Researcher: The site on this Alistipes peptidase S24/S26A/S26B/S26C domain-containing protein mixes hydrophobic side chains with arginines and lysines. A nanobody has to cover the greasy parts while accommodating those charges.

The target is: MLKESTDATVPHNRIRYWVDVDATAGGITLFDDQVTTKYIDLDIPEFRDCTDAVNLYGDSMLPLYKSGQIIILKEWMESFIDYGNVYLVITKRGNRMVKYLRKGSDAQHVLCVSENKDFDPFEIEKEDILRLYLVKGGISKNTL

The starting nanobody is: EVQLVESGGGLVQAGGSLRLSCVASGIAIDILVIAWYRQPPGNERDWVATIHDDEILYADSVKGRFTVSRDNAKNTLYLQMNSLEPEDTATYYCWDVMLQIWGQGTLVTVSS

This is the structural model for those sequences.
């Protein structure tokens, strides 16, 4: 059991950015000499209510989020889904995806919608959801 | 390099017990959101249990029979499997949710 002090001397806006191994392939290095911990603490005042950050891959959220960019996450601890927002969805089948969540066909289902219209919406059972993170924003690098 | 390595699988008679290990390297296991999954022969992977901080969740099919524990000094997650049934036959994997890293798996076979 981890017994850590969470007293007022530690800012609650520390975000764990889980660094992917391929981050160096494009010349982008987020403290490459520190990948032994596999996360980097980010202190971004604008996201003080957030907990984690990961890289997004795939085109399903274009143009809102580009493949490879960092998305900033807040662990969703509520018993309800705030429909119409973008979530990182972790399923009991081991899938991790980023989608808008909308009301499904009934109370047991949720509709997963991509920003990119080339990707068709689909439903999943709420019971299949293992964990949700609300996507609060992102960090992207402009191409030269 | 972060790796997860499972071990402890084998052949066991129904009603028996096994303890699986998932050893992490390259990262401290106590900060991970880590889960056990299993894949029965010819079937899809199924979620077994997840540990996040001190919260442990179990699939209904294993609740009361399987127990997750963590030894931070050994950087190891355990899955204690009791009262095994033939339906528990599967390759068992550990998985880090945030980095999406899977172990190689360890085969558990439960004979009737």
């Amino acid at each position: 059991m981890l017994k850590e002090s969470t007293d007022a001397t530690v800012p609650h806006n520390r975000i764990r950015y889980w660094v992917d191994v391929d981050a160096t392939a494009g010349g982008i290095t987020l403290f490459d000499d520190q990948v032994t911990t596999k996360y980097i603490d980010l202190d971004i005042p604008e996201f003080r209510d957030c907990t984690d950050a990961v890289n997004l891959y795939g085109d399903s959220m274009l143009p809102l989020y580009k493949s490879g960019q960092i998305i900033i996450l807040k662990e969703w601890m509520e018993s309800f889904i705030d429909y119409g927002n973008v979530y990182l969805v972790i399923t009991k089948r081991g899938n991790r995806m980023v989608k808008y969540l909308r009301k499904g066909s009934d109370a047991q289902h949720v509709l997963c919608v991509s920003e990119n219209k080339d990707f068709d919406p689909f439903e999943i059972e709420k019971e299949d959801i293992l964990r949700l993170y609300l996507v609060k924003g992102g960090i992207s690098k402009n191409t030269l | 390099e972060v790796q997860l390595v499972e071990s402890g699988g084998g052949l066991v008679q129904a009603g028996g017990s096994l303890r699986l290990s998932c050893v992490a390297s390259g990262i401290a296991i106590d900060i991970l959101v880590i889960a056990w999954y299993r894949q029965p022969p010819g079937n899809e992977r199924d979620w077994v249990a997840t540990i996040h901080d001190d919260e442990i969740l179990y699939a209904d099919s294993v609740k009361g029979r399987f127990t997750v524990s963590r030894d931070n000094a050994k950087n190891t997650l355990y899955l204690q499997m009791n009262s095994l049934e033939p339906e528990d036959t599967a390759t068992y994997y550990c998985w880090d949710v945030m980095l999406q890293i899977w172990g190689q798996g360890t085969l558990v076979t439960v004979s009737s």

Modeller: The structures and binding effects, however plausible, are computed rather than measured. Numbering is sequential along each chain, not an antibody scheme. Initially, the binder's CDR1 and CDR3 loops surround target W18, its CDR2 meets target R131, and its framework lies against target K92 to G94.

Researcher: What do D30S and H52F do?

Modeller: The mutant is a better predicted binder and becomes the working design. In CDR2, H52 hydrogen-bonds to target E75 and R131, whereas F52 rests against L130 and R131, whose nonpolar portions may suit the ring. Binder D53 gains a salt bridge to target R16 but nears the like-charged E75. Binder position 30 has no steady contact either way, though neither change is isolated.

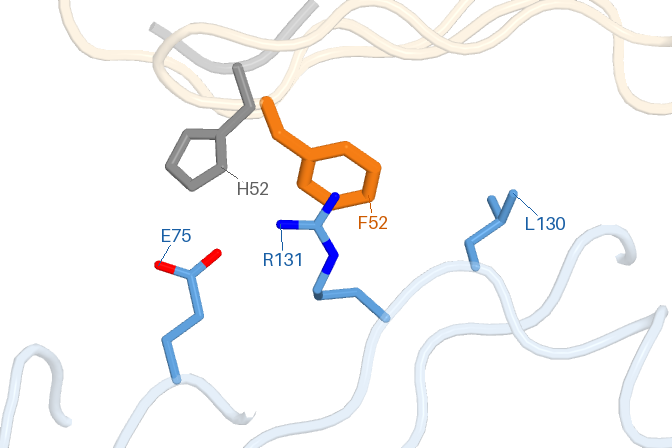
H52F beside target E75, L130 and R131, with the old side chain gray, the new orange and the target blue. Throughout, dashed lines are the polar contacts of just the one model drawn; the text follows the consensus of the predictions, so the two can differ.

Researcher: And V97T, in CDR3?

Modeller: It is inferior by the score, so valine stays. Threonine still touches target I90 and adds G94, but the pose shifts and binder Y37 loses several framework contacts. A hydroxyl may be unwelcome beside that isoleucine.

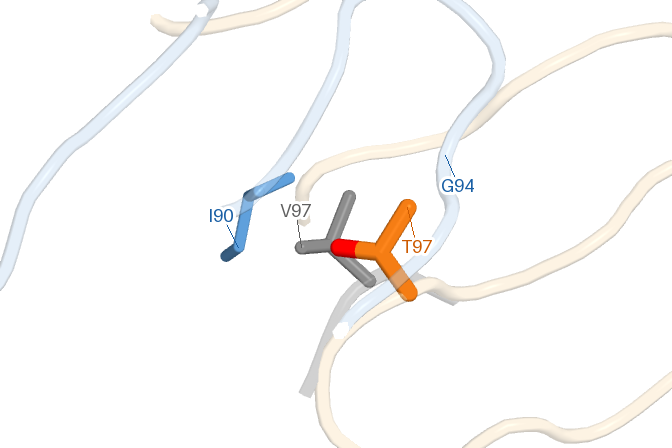
V97T beside target I90 and G94.

Researcher: How about V33I, D53R, L99N and Q100R?

Modeller: Together they are superior by the score, and all carry forward. In a shifted pose, I33 reaches target I90, which valine did not. R53 trades the bridge to target R16 for one to E75, replacing a likely repulsion. N99 keeps leucine's contacts with target W18 and K38, and R100 adds target Y57. Both new arginines sit near target arginines, and no change can take sole credit.

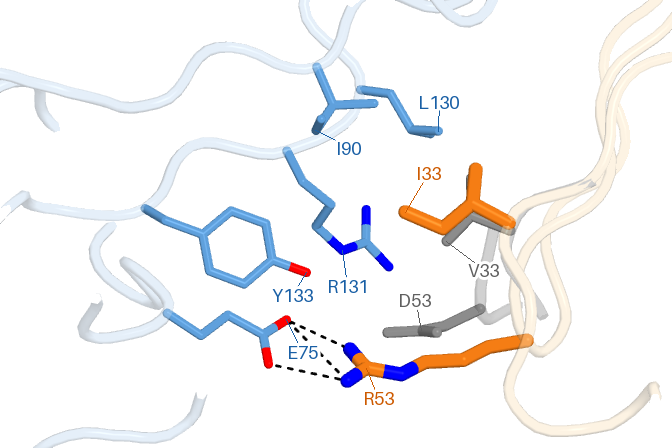
D53R and V33I near target E75, I90 and R131, with the old binder laid onto the new pose.

Researcher: What about L57H?

Modeller: This is a better predicted binder and is kept. Both side chains touch target K92, so the local contact explains little. Elsewhere, binder E55 and I101 gain contacts with target L130 and V21, respectively.

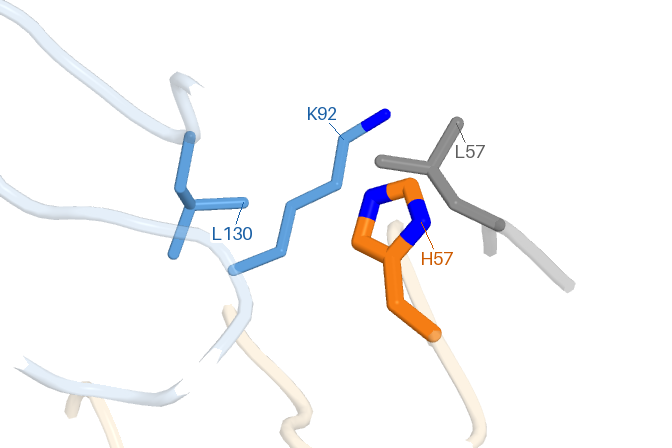
L57H beside target K92 and L130.

Researcher: And T50K?

Modeller: It is far inferior by the score and is dropped. T50, in CDR2, hydrogen-bonds to the backbone of target K92; the mutant cannot be placed reliably. A long cation probably fits badly against this basic loop.

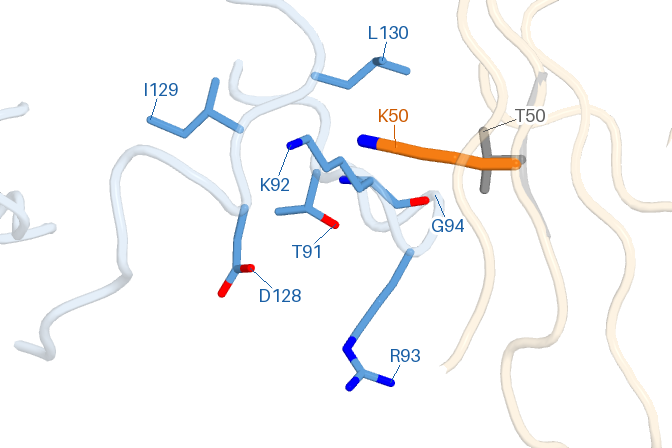
T50K laid onto the earlier pose, near target K92, R93 and L130.

Researcher: What does W95Y do?

Modeller: It is about level by the score, so W95 stays. Tryptophan's hydrogen bond to the target G94 backbone becomes a glancing touch, suggesting that the bond is dispensable.

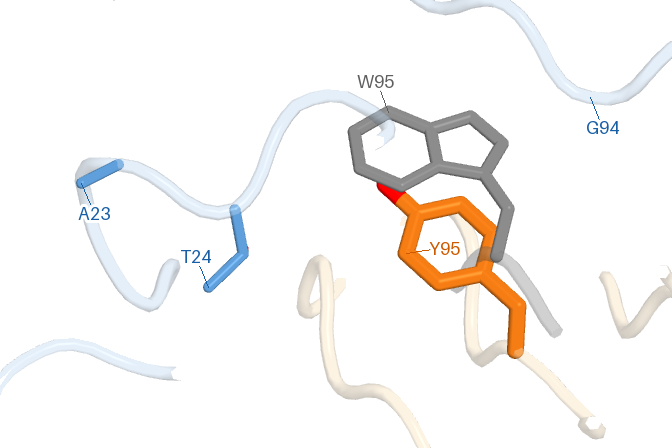
W95Y near target A23, T24 and G94.

Researcher: F52Y with V97L?

Modeller: The pair makes a poorer predicted binder, and neither is kept. Y52 preserves the contact with target R131, but L97 loses target I90, and binder M98 and I101 lose target L88 and V21. Leucine's shape may be responsible, though the tyrosine could contribute.

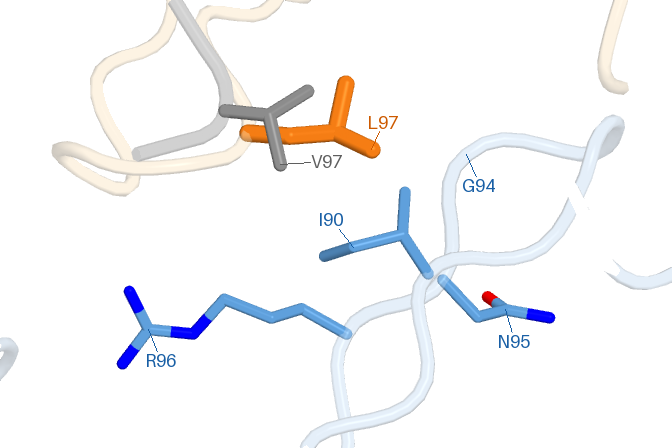
V97L beside target I90, G94 and R96.

Researcher: What happens with I27A, T50D, E55W and I101M?

Modeller: The mutant is far inferior by the score and is discarded. With no trustworthy placement, its contacts are unknown. The changes remove side chains that meet target K38, Y39, K92 and V21, as well as binder E55's salt bridge to target R131, so blame cannot be assigned.

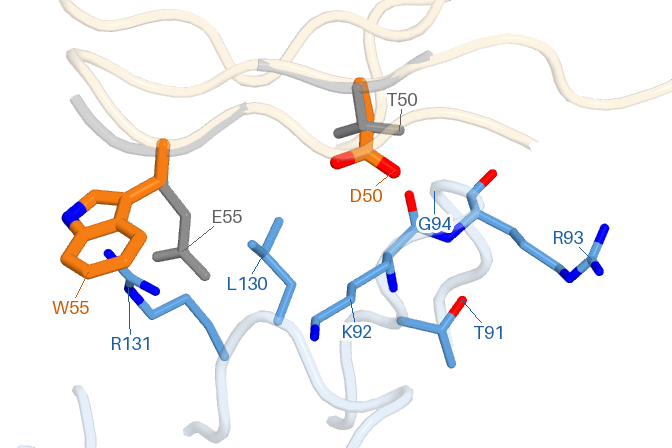
E55W and T50D laid onto the earlier pose, near target K92, L130 and R131.

Researcher: And I27D with I34V, in CDR1?

Modeller: Superior by the score, this becomes the working design. Like isoleucine, D27 lies against target K38 and Y39, but it also hydrogen-bonds to their backbone, and binder L32 gains contact with K38. Those bonds plausibly help, although I34V, with no steady contact before or after, could act indirectly.

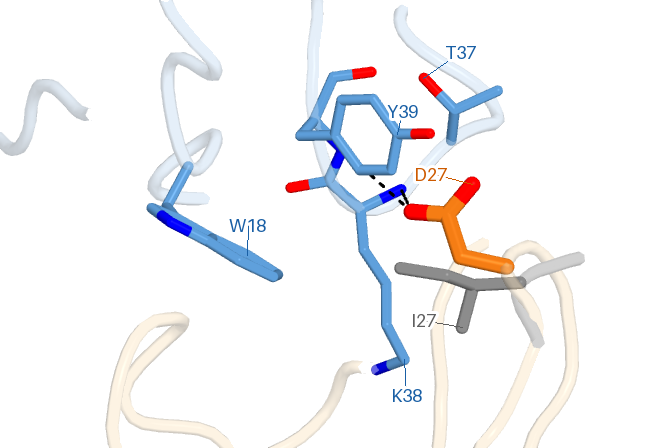
I27D beside target W18, T37, K38 and Y39.

Researcher: How does N99K fare?

Modeller: It gives a better predicted binder and carries forward. Asparagine's hydrogen bonds to the backbone of target V19 and K38 give way to lysine lying against W18. Binder Q3 gains contacts with target T36 and T37, while binder D27, L32 and D96 lose interactions with K38. Lysine's long, charged chain may suit the aromatic ring enough to compensate.

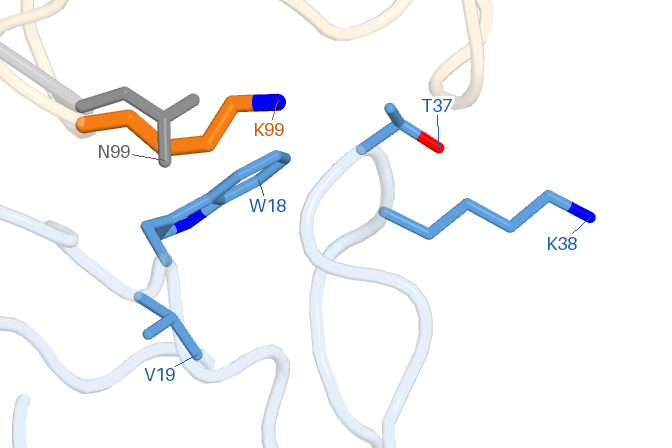
N99K beside target W18, V19 and K38.

Researcher: R53Q, E55Y, V97Q and R100Q together?

Modeller: They yield a far poorer predicted binder, which is set aside. No dependable pose emerges. Removing the charges that pair with target E75, R131 and D20 could be costly, as could a polar group beside I90.

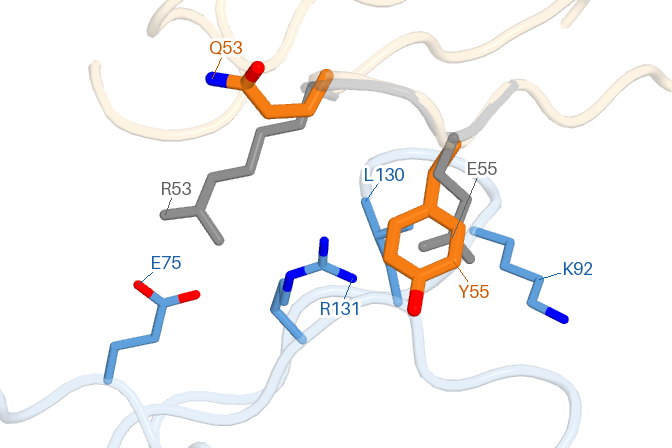
E55Y and R53Q laid onto the earlier pose, near target E75, L130 and R131.

Researcher: What about I31W and H57Y?

Modeller: By the score this mutant is far inferior, and the working design stands. I31 touches target R16, W18 and Y39, while tryptophan keeps only R16, perhaps being too bulky. The new tyrosine retains target K92 and adds L130, but binder Q3 and E55 lose contacts. The two effects cannot be separated.

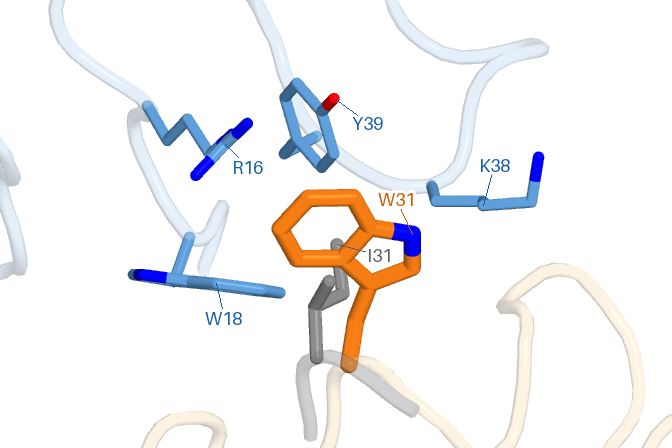
I31W beside target R16, W18 and Y39.

Researcher: And I33V, T50S, V97P and R100K?

Modeller: That is a far poorer predicted binder, so none is retained. The original residues engage target I90, K92, G94 and D20; where the mutant sits is uncertain. Proline may distort CDR3, but the milder changes could also add up.

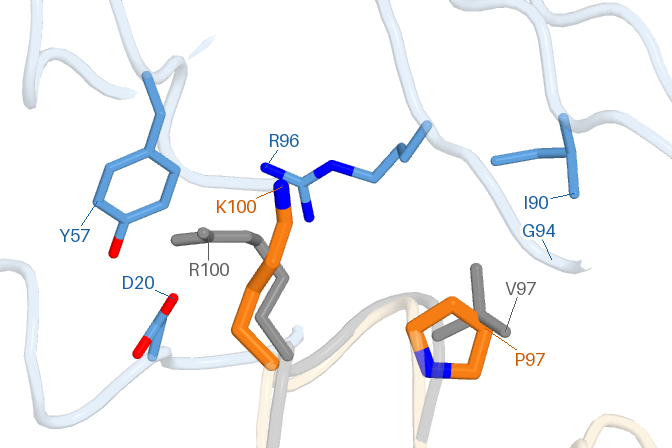
V97P and R100K laid onto the earlier pose, near target D20, Y57 and I90.

Researcher: What does K99Y do?

Modeller: It is inferior by the score, so lysine remains. Tyrosine also touches target W18, and binder D27 gains a salt bridge to target R16. However, D27 loses target K38, and binder Q3 loses T36 and T37. The cost may lie in these surrounding contacts.

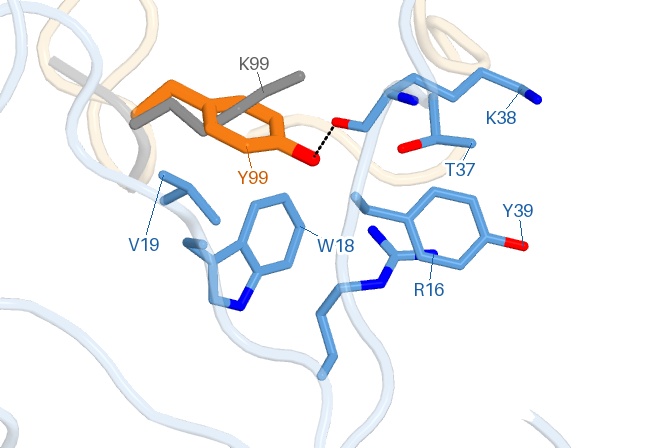
K99Y near target R16, W18, T37 and K38.

Researcher: I33Y with T50K?

Modeller: This is a far poorer predicted binder and is not adopted. It replaces the residues meeting target I90 and the K92 backbone, and no convincing arrangement results. T50K alone behaves similarly, so little can be inferred about the tyrosine.

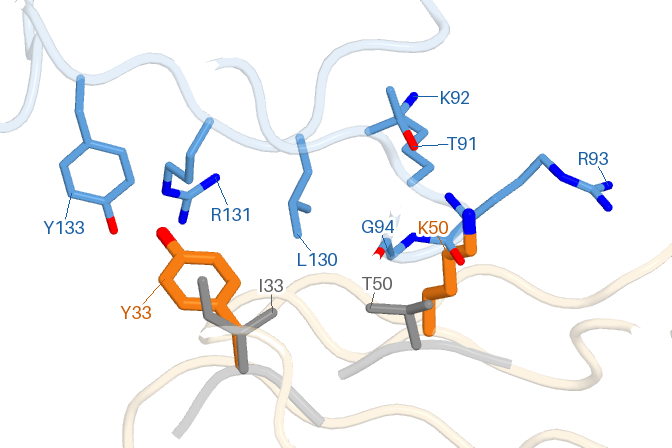
I33Y and T50K laid onto the earlier pose, near target K92, L130 and Y133.

Researcher: And V97N?

Modeller: The mutant is far inferior by the score, so V97 stays. Asparagine hydrogen-bonds to target R96 and the G94 backbone but leaves I90. The pose shifts, and binder Q3 and D27 lose contacts. The new bonds apparently cannot replace valine's hydrophobic fit.

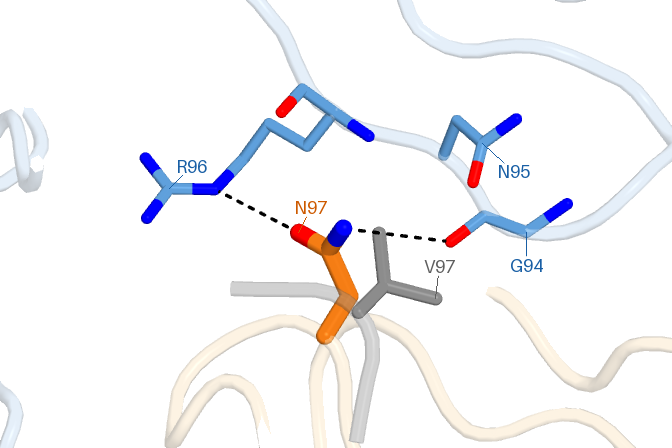
V97N near target G94, N95 and R96, with the old binder laid onto the new pose.

Researcher: Which design is best overall?

Modeller: The one carrying I27D, D30S, V33I, I34V, H52F, D53R, L57H, L99K and Q100R. It is a far better predicted binder than the start, with a confidently modelled interface.

Its sequence is: EVQLVESGGGLVQAGGSLRLSCVASGDAISILIVAWYRQPPGNERDWVATIFRDEIHYADSVKGRFTVSRDNAKNTLYLQMNSLEPEDTATYYCWDVMKRIWGQGTLVTVSS

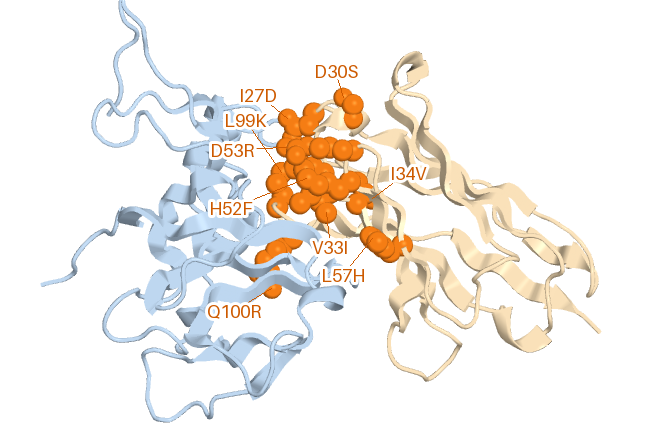
The final complex, with the target pale blue, the binder pale orange and side chains differing from the start as orange spheres.

Researcher: What does this target want from a binder?

Modeller: The predictions favor closely fitted hydrophobic side chains: binder I31, L32 and M98 around target W18, I33 and V97 against target I90, and aromatic F52 against target R131. Around these, binder R53, E55 and R100 pair with target E75, R131 and D20, while the short, polar D27 and T50 bond to the target backbone. Much of that evidence comes from grouped changes or contacts alone.

Single changes support valine at binder position 97, histidine at 57, lysine at 99 and threonine over lysine at 50, while 95 accepts tryptophan or tyrosine. The predictions argue against polar residues at 97 and, less certainly, against extra bulk at 31 or removing the salt bridges.